# Nanobody edits against a YqgF/RNase H-like protein

The target is a YqgF/RNase H-like domain-containing protein from Candidatus Peregrinibacteria.

Target sequence: MSSPTVLGFDIGTRHTGVAIAFADSGMAVTKDTIDHTSNEELLASIGALVAQHHVKHCILGLPRLPGGEEGGQAAFVRSIGDKLAQKGMKVSYIDERYTTARNSQYDGNAAAACSILTIYLERTKNLT

Starting nanobody, numbered sequentially along the chain: EVQLVESGGGLVQAGGSLRLSCVASGIIPSDDALAWYRQPPGNERDWVATIALSIINYADSVKGRFTVSRDNAKNTLYLQMNSLEPEDTATYYCWDAFPDIWGQGTLVTVSS

Folding the sequences together gives this model.
């Protein structure tokens, strides 16, 4: 029925891929990539999307090292997630190890964000 | 806990202008995302405009006519509405996404 709208993000240091699944659709679609030069800009851009779409749940891709441990990039992603959670967002993480975008001329960040959100939606559907 | 109070609604003729205010009872961080929504009679609540830091977005139906702004010193969010049309008739709400707080709304009626 009215499942909530959720956002998915593939967070990078300067570019963050964005995907959204609108309420009642069950499908992820890409949105414009966020280009940012500071954490403040990234958080404000996420907040604007949250406010426009009345979103309370963000899904972040978690980039693990080849051995499965978390490195500096994962720590960066978690720092952003922690700030969103401090603001009252529900934050969930999806392991990115098989979400690399096809084709290099494609916006790989947006494709990765879409894959992250798709994986989340499939897992949630199986649980209910 | 923060409370949001909208004001400035009323009856106005088509083509007219109104300025809505949303005053917060506490400090809202300057980087919080704030928004205006509206609910026409008998309809769902629709997004109107968002402001987060320097990021400002508008629904297509209000672009060029409405302007959102924020005065951090006064903890106030504004919506300047120009060239009002009867289709703008609605209860207008301000919303703070963090921590998910709505105001009680202010009614705008645009008569032809």
């Amino acid at each position: 029925m009215s499942s909530p709208t959720v956002l998915g993000f593939d967070i990078g240091t300067r570019h963050t891929g964005v995907a959204i699944a609108f309420a009642d659709s069950g499908m992820a679609v890409t949105k414009d990539t966020i280009d940012h030069t500071s954490n403040e800009e990234l958080l404000a851009s996420i907040g604007a999307l949250v406010a426009q779409h009345h979103v309370k749940h963000c899904i972040l891709g978690l980039p693990r090292l080849p051995g499965g441990e978390e490195g500096g990039q994962a720590a960066f992603v978690r720092s952003i997630g922690d700030k969103l959670a401090q603001k009252g967002m529900k934050v969930s993480y999806i392991d990115e190890r098989y979400t690399t975008a096809r084709n290099s001329q494609y916006d790989g960040n947006a494709a990765a964000a879409c894959s992250i959100l798709t994986i989340y939606l499939e897992r949630t559907k199986n649980l209910t | 806990e923060v409370q949001l109070v909208e004001s400035g609604g009323g009856l106005v003729q088509a083509g007219g202008s109104l300025r809505l205010s949303c005053v917060a009872s506490g400090i809202i961080p300057s980087d919080d995302a704030l928004a205006w929504y509206r609910q026409p009679p008998g309809n769902e609540r629709d997004w109107v405009a968002t402001i987060a830091l320097s990021i400002i977005n508008y629904a297509d139906s209000v672009k060029g006519r409405f302007t959102v702004s924020r005065d951090n010193a006064k903890n106030t969010l504004y919506l300047q509405m120009n060239s009002l049309e009867p289709e703008d008739t609605a209860t207008y709400y301000c919303w703070d996404a963090f921590p998910d707080i709505w105001g009680q709304g202010t009614l705008v009626t645009v008569s032809s």

All structures and binding changes described here are computational predictions, not laboratory measurements.

Step 1. L53M+I55D alters two CDR2 residues of the starting design, which serves as the baseline. Leu53 rests against target Glu40 and Ala44, and Ile55 against target Ala44 and Ser45. Predicted affinity is far lower, and the model finds no reliable binding pose. Methionine keeps leucine's nonpolar character, so the new charge is the likelier cause, although the pair cannot establish this.

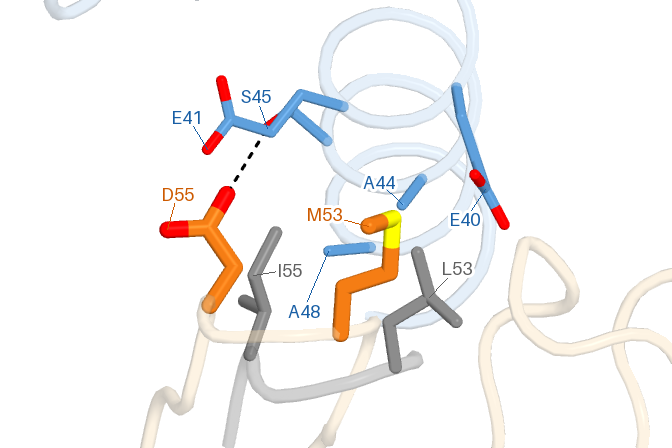
L53M+I55D near target Glu40, Ala44 and Ser45, with old side chains gray, new ones orange and target residues blue. Each close-up shows one of several predicted models, with close polar atoms joined by dashes; some don't hold up in repeat predictions, and the text doesn't count them.

Step 2. L53R+D100N replaces the binder's Leu53, which touches target Glu40 and Ala44, and CDR3 Asp100, which lies against target Lys56. The pair is predicted to be neutral and is not kept. Arg53 still touches Ala44 but forms no salt bridge with Glu40, and Asn100 stays against Lys56. Arginine's long aliphatic stem may stand in for leucine.

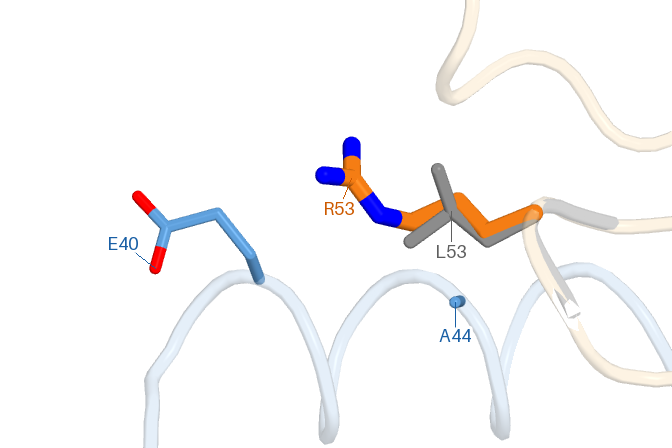
L53R beside target Glu40 and Ala44.

Step 3. D31W+T50F introduces two aromatic rings. In CDR1, Asp31 forms a salt bridge with target Lys87; in CDR2, Thr50 covers target Ala48 and Ala51. The variant ranks about level with the baseline, which stays. Trp31 spreads across target Glu40, Leu43, Ala44, Lys83 and Lys87, while Phe50 keeps both alanine contacts. However, framework Tyr37 loses its hydrogen bonds to the target backbone at Ala51 and Gln52, and framework Trp47 leaves Gln52. Gains at one end of the site may cancel losses at the other.

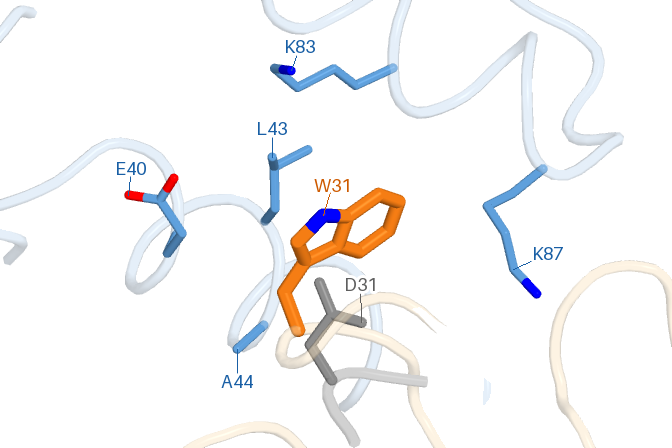
D31W with target Glu40, Leu43, Ala44, Lys83 and Lys87.

Step 4. I55D+A97F changes the binder's Ile55, which sits on target Ala44 and Ser45, and CDR3 Ala97, which only grazes target Val50. By the model, this variant is much less likely to bind, and its placement is uncertain. The aspartate recurs from step 1, so the loss cannot be assigned to the phenylalanine.

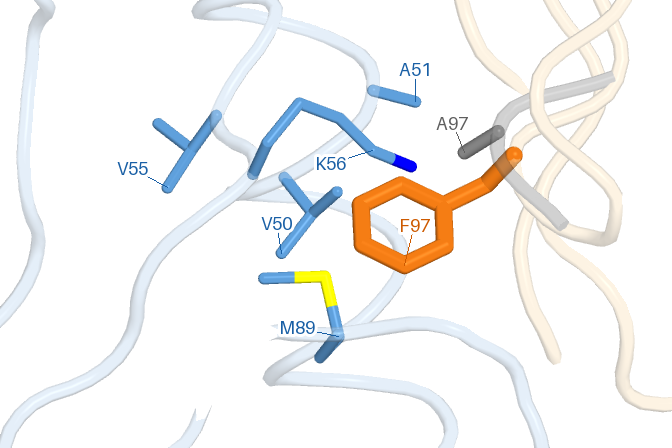
A97F overlaid on the baseline pose, near target Val50, Ala51, Lys56 and Met89.

Step 5. D31S+D32F removes two CDR1 aspartates, each salt-bridged to target Lys87. Predicted affinity is essentially unchanged, and the baseline stands. Ser31 makes no lasting contact, but Phe32 reaches target Ile46, Gly47, Val50, Leu84, Lys87 and Met89. The binder's Trp95 also gains a hydrogen bond to target His54. Either nonpolar burial compensates for the salt bridges, or these ion pairs contribute little to begin with.

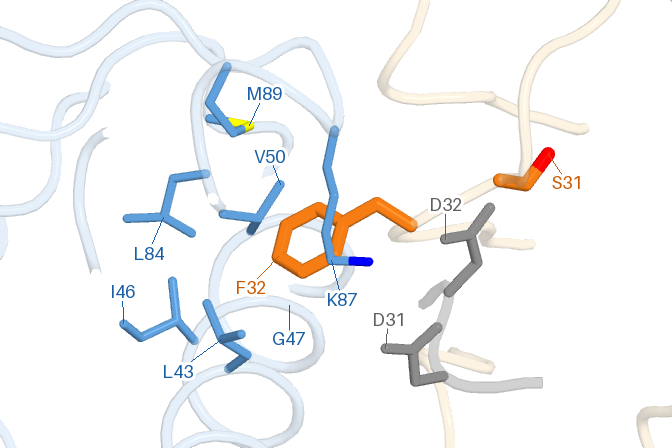
D31S+D32F with target Gly47, Val50, Leu84, Lys87 and Met89.

Step 6. I55D alone replaces the CDR2 isoleucine that lies on target Ala44 and Ser45. The edit is predicted to weaken binding severely, and no dependable complex emerges. It is therefore sufficient to account for steps 1 and 4. A carboxylate pressed against this stretch of helix would probably have to shed water without finding a positive partner, while the isoleucine's hydrophobic contact is forfeited.

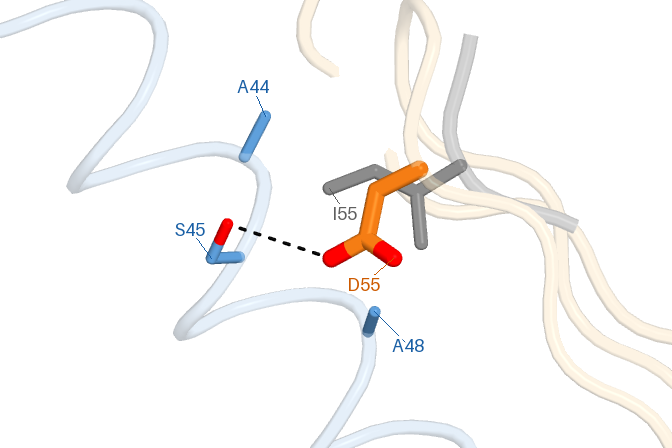
I55D beside target Ala44, Ser45 and Ala48.

Step 7. F98Y+P99S edits CDR3, where Phe98 sits against target Gly47, Lys87 and Met89, and Pro99 just brushes Lys87. The variant ranks higher and becomes the baseline. Tyr98 has the same partners as the phenylalanine, and Ser99 has no persistent contact, so the contacts do not explain the gain. The added hydroxyl or the loop's release from proline's constraint could be responsible.

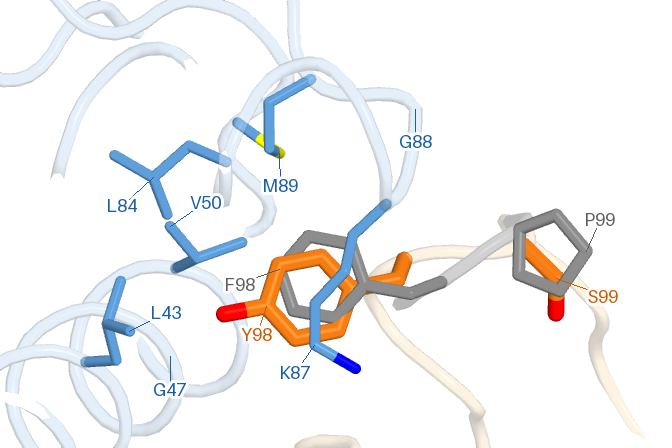
F98Y+P99S near target Gly47, Lys87, Gly88 and Met89.

Step 8. A97L enlarges a CDR3 residue that now touches target Ala51 and hydrogen-bonds to target Lys56 through its backbone. The edit is predicted to be deleterious and is dropped. Leu97 contacts target Gly47, Val50 and Lys56, and the binder's Tyr37 gains a hydrogen bond to target His54. In exchange, Tyr37 loses its bond to target Gln52, binder Asp32 its salt bridge to Lys87, and binder Tyr98 its contact with Gly47. The larger side chain appears to shift its neighbors out of position.

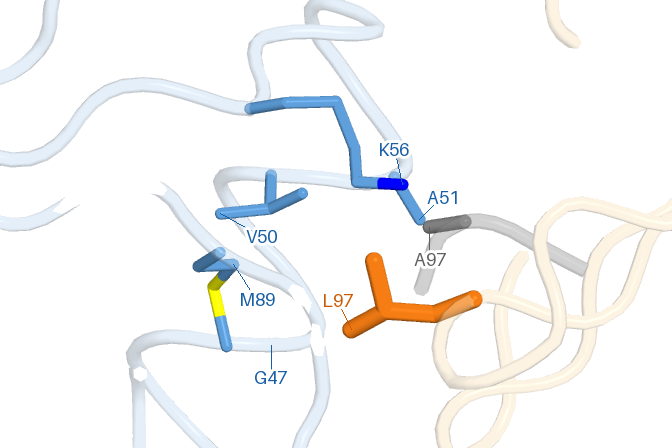
A97L among target Gly47, Val50, Ala51, Lys56 and Met89.

Step 9. N57Y changes a CDR2 asparagine that makes only glancing contact with target Ala48. Predicted affinity is much lower, with no well-defined pose, and the baseline is retained. So light a contact does not explain the size of the loss. The ring may crowd the target helix or disturb the binder's own CDR2.

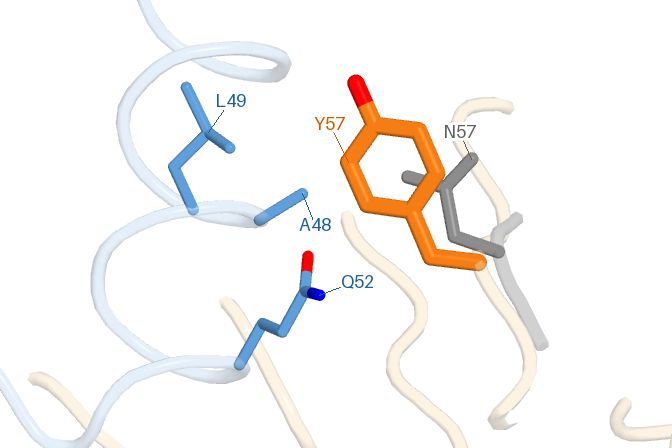
N57Y near target Ala48, Leu49 and Gln52.

Step 10. A33S+D100E adds a hydroxyl to CDR1 Ala33, which rests on target Gly47, and lengthens CDR3 Asp100, now salt-bridged to target Lys56. The pair ranks far lower, and the model cannot settle on a complex. A hydroxyl may be hard to bury against glycine, or the longer acid may misalign the ion pair. Neither edit is tested alone.

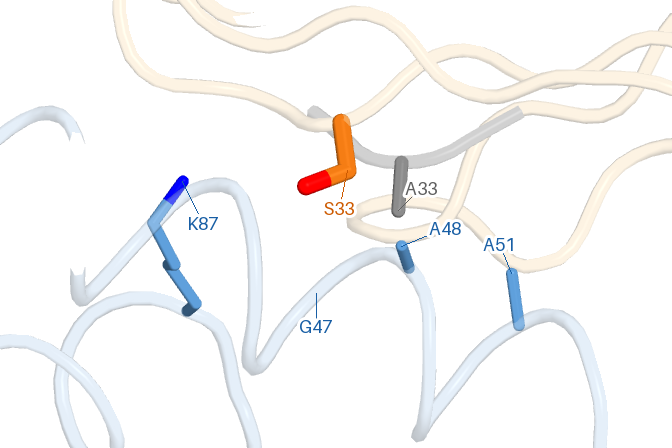
A33S near target Gly47, Ala48, Ala51 and Lys87.

Step 11. D32E+A52P extends the binder's Asp32, a salt-bridge partner of target Lys87, and replaces CDR2 Ala52, which touches target Ala44. The combination is predicted to be strongly deleterious and yields no trustworthy pose. Proline removes a backbone NH and could distort CDR2, but the glutamate may also be at fault.

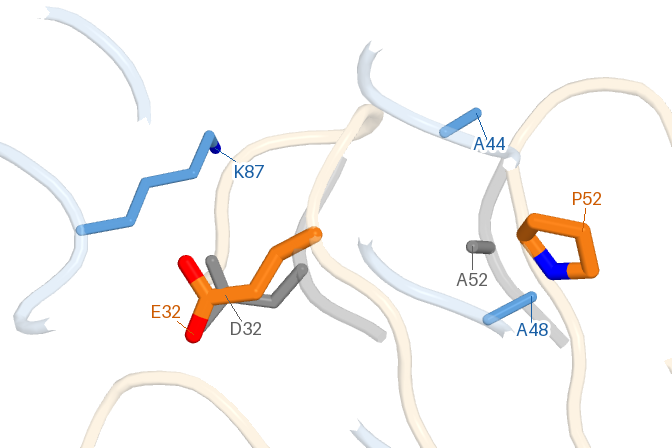
D32E+A52P with target Ala44, Ala48 and Lys87.

Step 12. D32S puts a small, neutral residue in place of the CDR1 aspartate paired with target Lys87. The edit is predicted to strengthen binding and is carried forward. Ser32 has no steady partner on the target. In CDR2, Ile55 gains contact with target Ala48, while Ala52 leaves target Ala44. The aspartate may cost more in desolvation than its salt bridge repays, especially with the binder's Asp31 next door. This would also fit the tolerance of its removal in step 5.

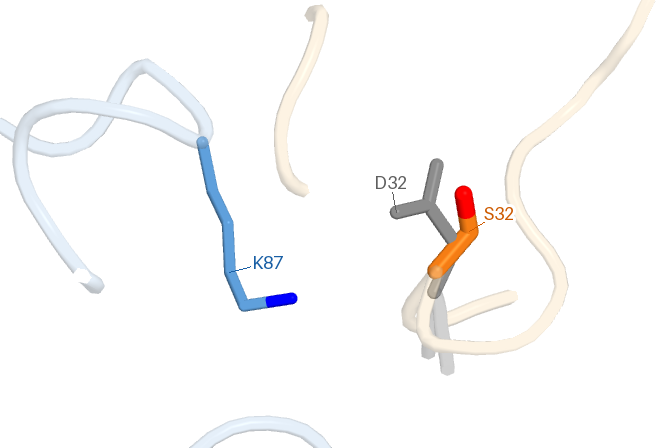
D32S beside target Lys87.

Step 13. T50S+Y98H shrinks two binder side chains: Thr50, over target Ala48 and Ala51, and Tyr98, against target Lys87 and Met89. The variant is less likely to bind, by the model, and is set aside. Ser50 only skims target Ala48, Ala51 and Gln52. His98 hydrogen-bonds to the Lys87 backbone but no longer reaches Met89. Both edits give up nonpolar contact, which new hydrogen bonds, including one from binder Trp95 to target His54, apparently cannot replace.

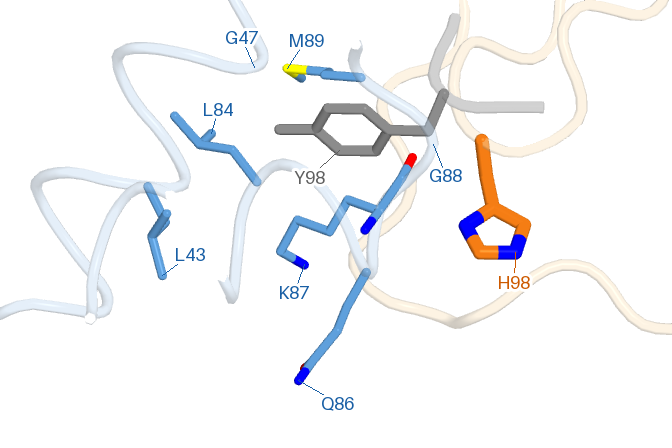
Y98H near target Gly47, Leu84, Lys87 and Met89.

Step 14. A35L+L53Y enlarges the binder's Ala35, at the fringe of contact with target Ala51, and Leu53, which lies on target Glu40 and Ala44. Predicted affinity is far lower, and the binding mode is unresolved. Leucine may not fit between the nanobody surface and the helix, though this pair alone cannot clear the tyrosine.

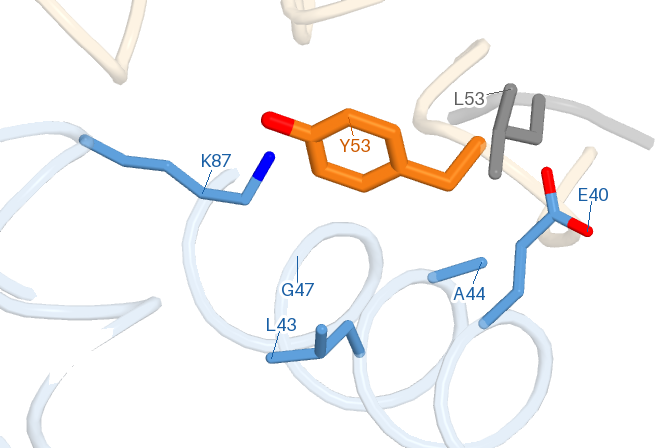
L53Y overlaid on the baseline pose, near target Glu40, Leu43, Ala44 and Lys87.

Step 15. A97R+D100N changes CDR3 at Ala97, which touches target Ala51, and at Asp100, which pairs with target Lys56. The variant ranks much lower and has no convincing pose. Arginine brings bulk to a position where leucine is already unfavorable, along with a positive charge near Lys56. D100N is tolerated in step 2, but the baseline there lacks this salt bridge, so both edits may contribute.

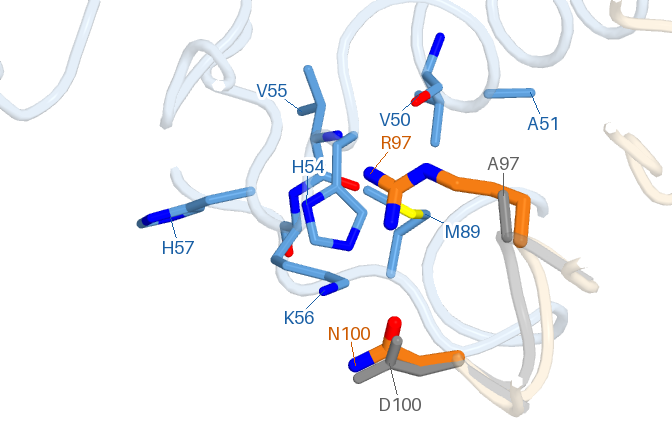
A97R+D100N overlaid on the baseline pose, near target Ala51, His54, Lys56 and His57.

Step 16. L53Y+Y98F replaces the binder's Leu53, on target Glu40 and Ala44, and removes the hydroxyl of Tyr98, on target Lys87 and Met89. The pair is predicted to be neutral, leaving the baseline in place. Tyr53 touches target Leu43 and Ala44 and hydrogen-bonds to Lys87. Phe98 contacts target Gly47, Leu84, Lys87 and Met89, with a backbone-to-backbone hydrogen bond to Met89. That tyrosine can be accommodated at position 53 points toward A35L as the difficulty in step 14.

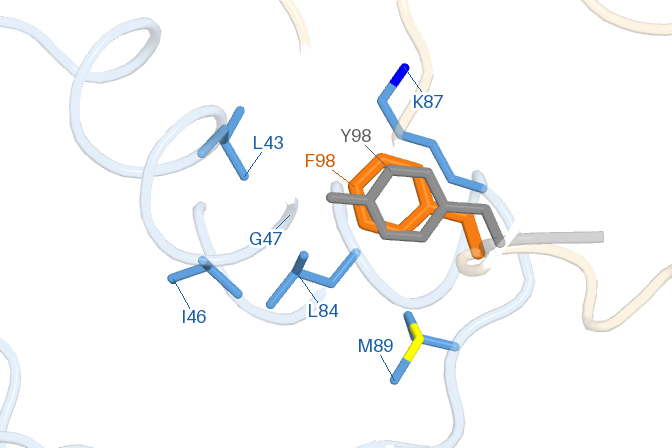
Y98F with target Gly47, Leu84, Lys87 and Met89.

Step 17. A52S+W95M edits CDR2 Ala52, now on target Ala48, and CDR3 Trp95, which lies against target Ala51 and His54. Predicted affinity is higher, and the variant becomes the baseline. Ser52 keeps the Ala48 contact and hydrogen-bonds to the backbone of target Ala44. Met95 makes only faint contact with the tryptophan's former partners, but binder Ala97 and Tyr98 both reach target Val50, and Tyr98 hydrogen-bonds to the backbone of target Gly47. The serine may anchor CDR2 while the slimmer methionine lets CDR3 settle closer; their contributions cannot be separated.

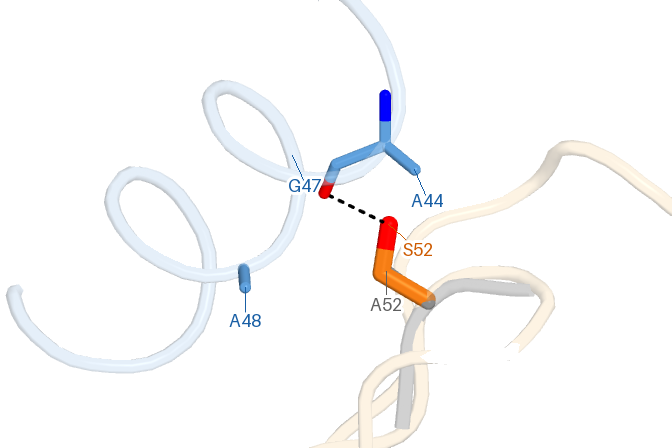
A52S beside target Ala44, Gly47 and Ala48.

The best design is that of step 17, carrying D32S+A52S+W95M+F98Y+P99S. It ranks far higher than the starting nanobody, and its interface is predicted with confidence.

Final sequence: EVQLVESGGGLVQAGGSLRLSCVASGIIPSDSALAWYRQPPGNERDWVATISLSIINYADSVKGRFTVSRDNAKNTLYLQMNSLEPEDTATYYCMDAYSDIWGQGTLVTVSS

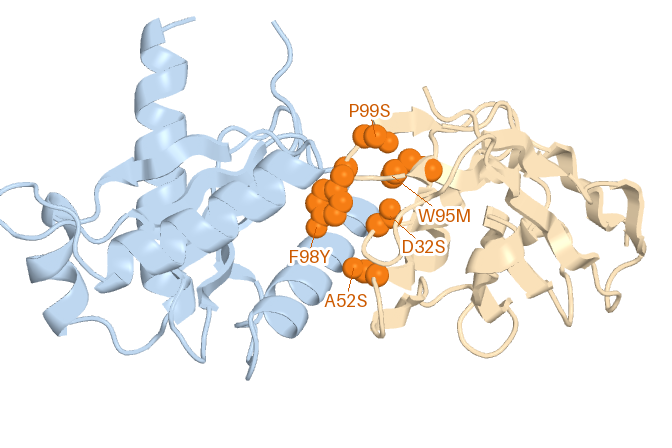
The whole final complex, with the target pale blue, the binder pale orange and side chains that differ from the start shown as orange spheres.

The predictions favor a binder that fits closely over the target helix bearing Ala44, Gly47, Ala48 and Ala51, whose small side chains leave the backbone accessible. On the binder, they favor a hydrophobic Ile55, a compact Ala33 and Ala97, and Thr50 over the target's alanines. Position 53 is more permissive, accepting arginine or tyrosine in paired edits. An aromatic ring at position 98, tyrosine or phenylalanine, covers the patch formed by target Gly47, Leu84, Lys87 and Met89.

In the best model, binder Ser52, Tyr98 and Tyr37 hydrogen-bond to the target backbone, while framework Trp47 and Trp102 rest on target Gln52 and His54. Charges sit at the edges, with binder Asp31 paired to target Lys87 and binder Asp100 to target Lys56. At binder position 32, a neutral serine is preferred to a second aspartate for Lys87.

The clearest things to avoid, by the model, are aspartate at binder position 55, tyrosine at 57 and added bulk at 97. Paired edits also cast doubt on leucine at 35, proline at 52, A33S+D100E, and shrinking positions 50 and 98 together. Throughout, the predictions favor a close fit to the helix over simply adding contacts.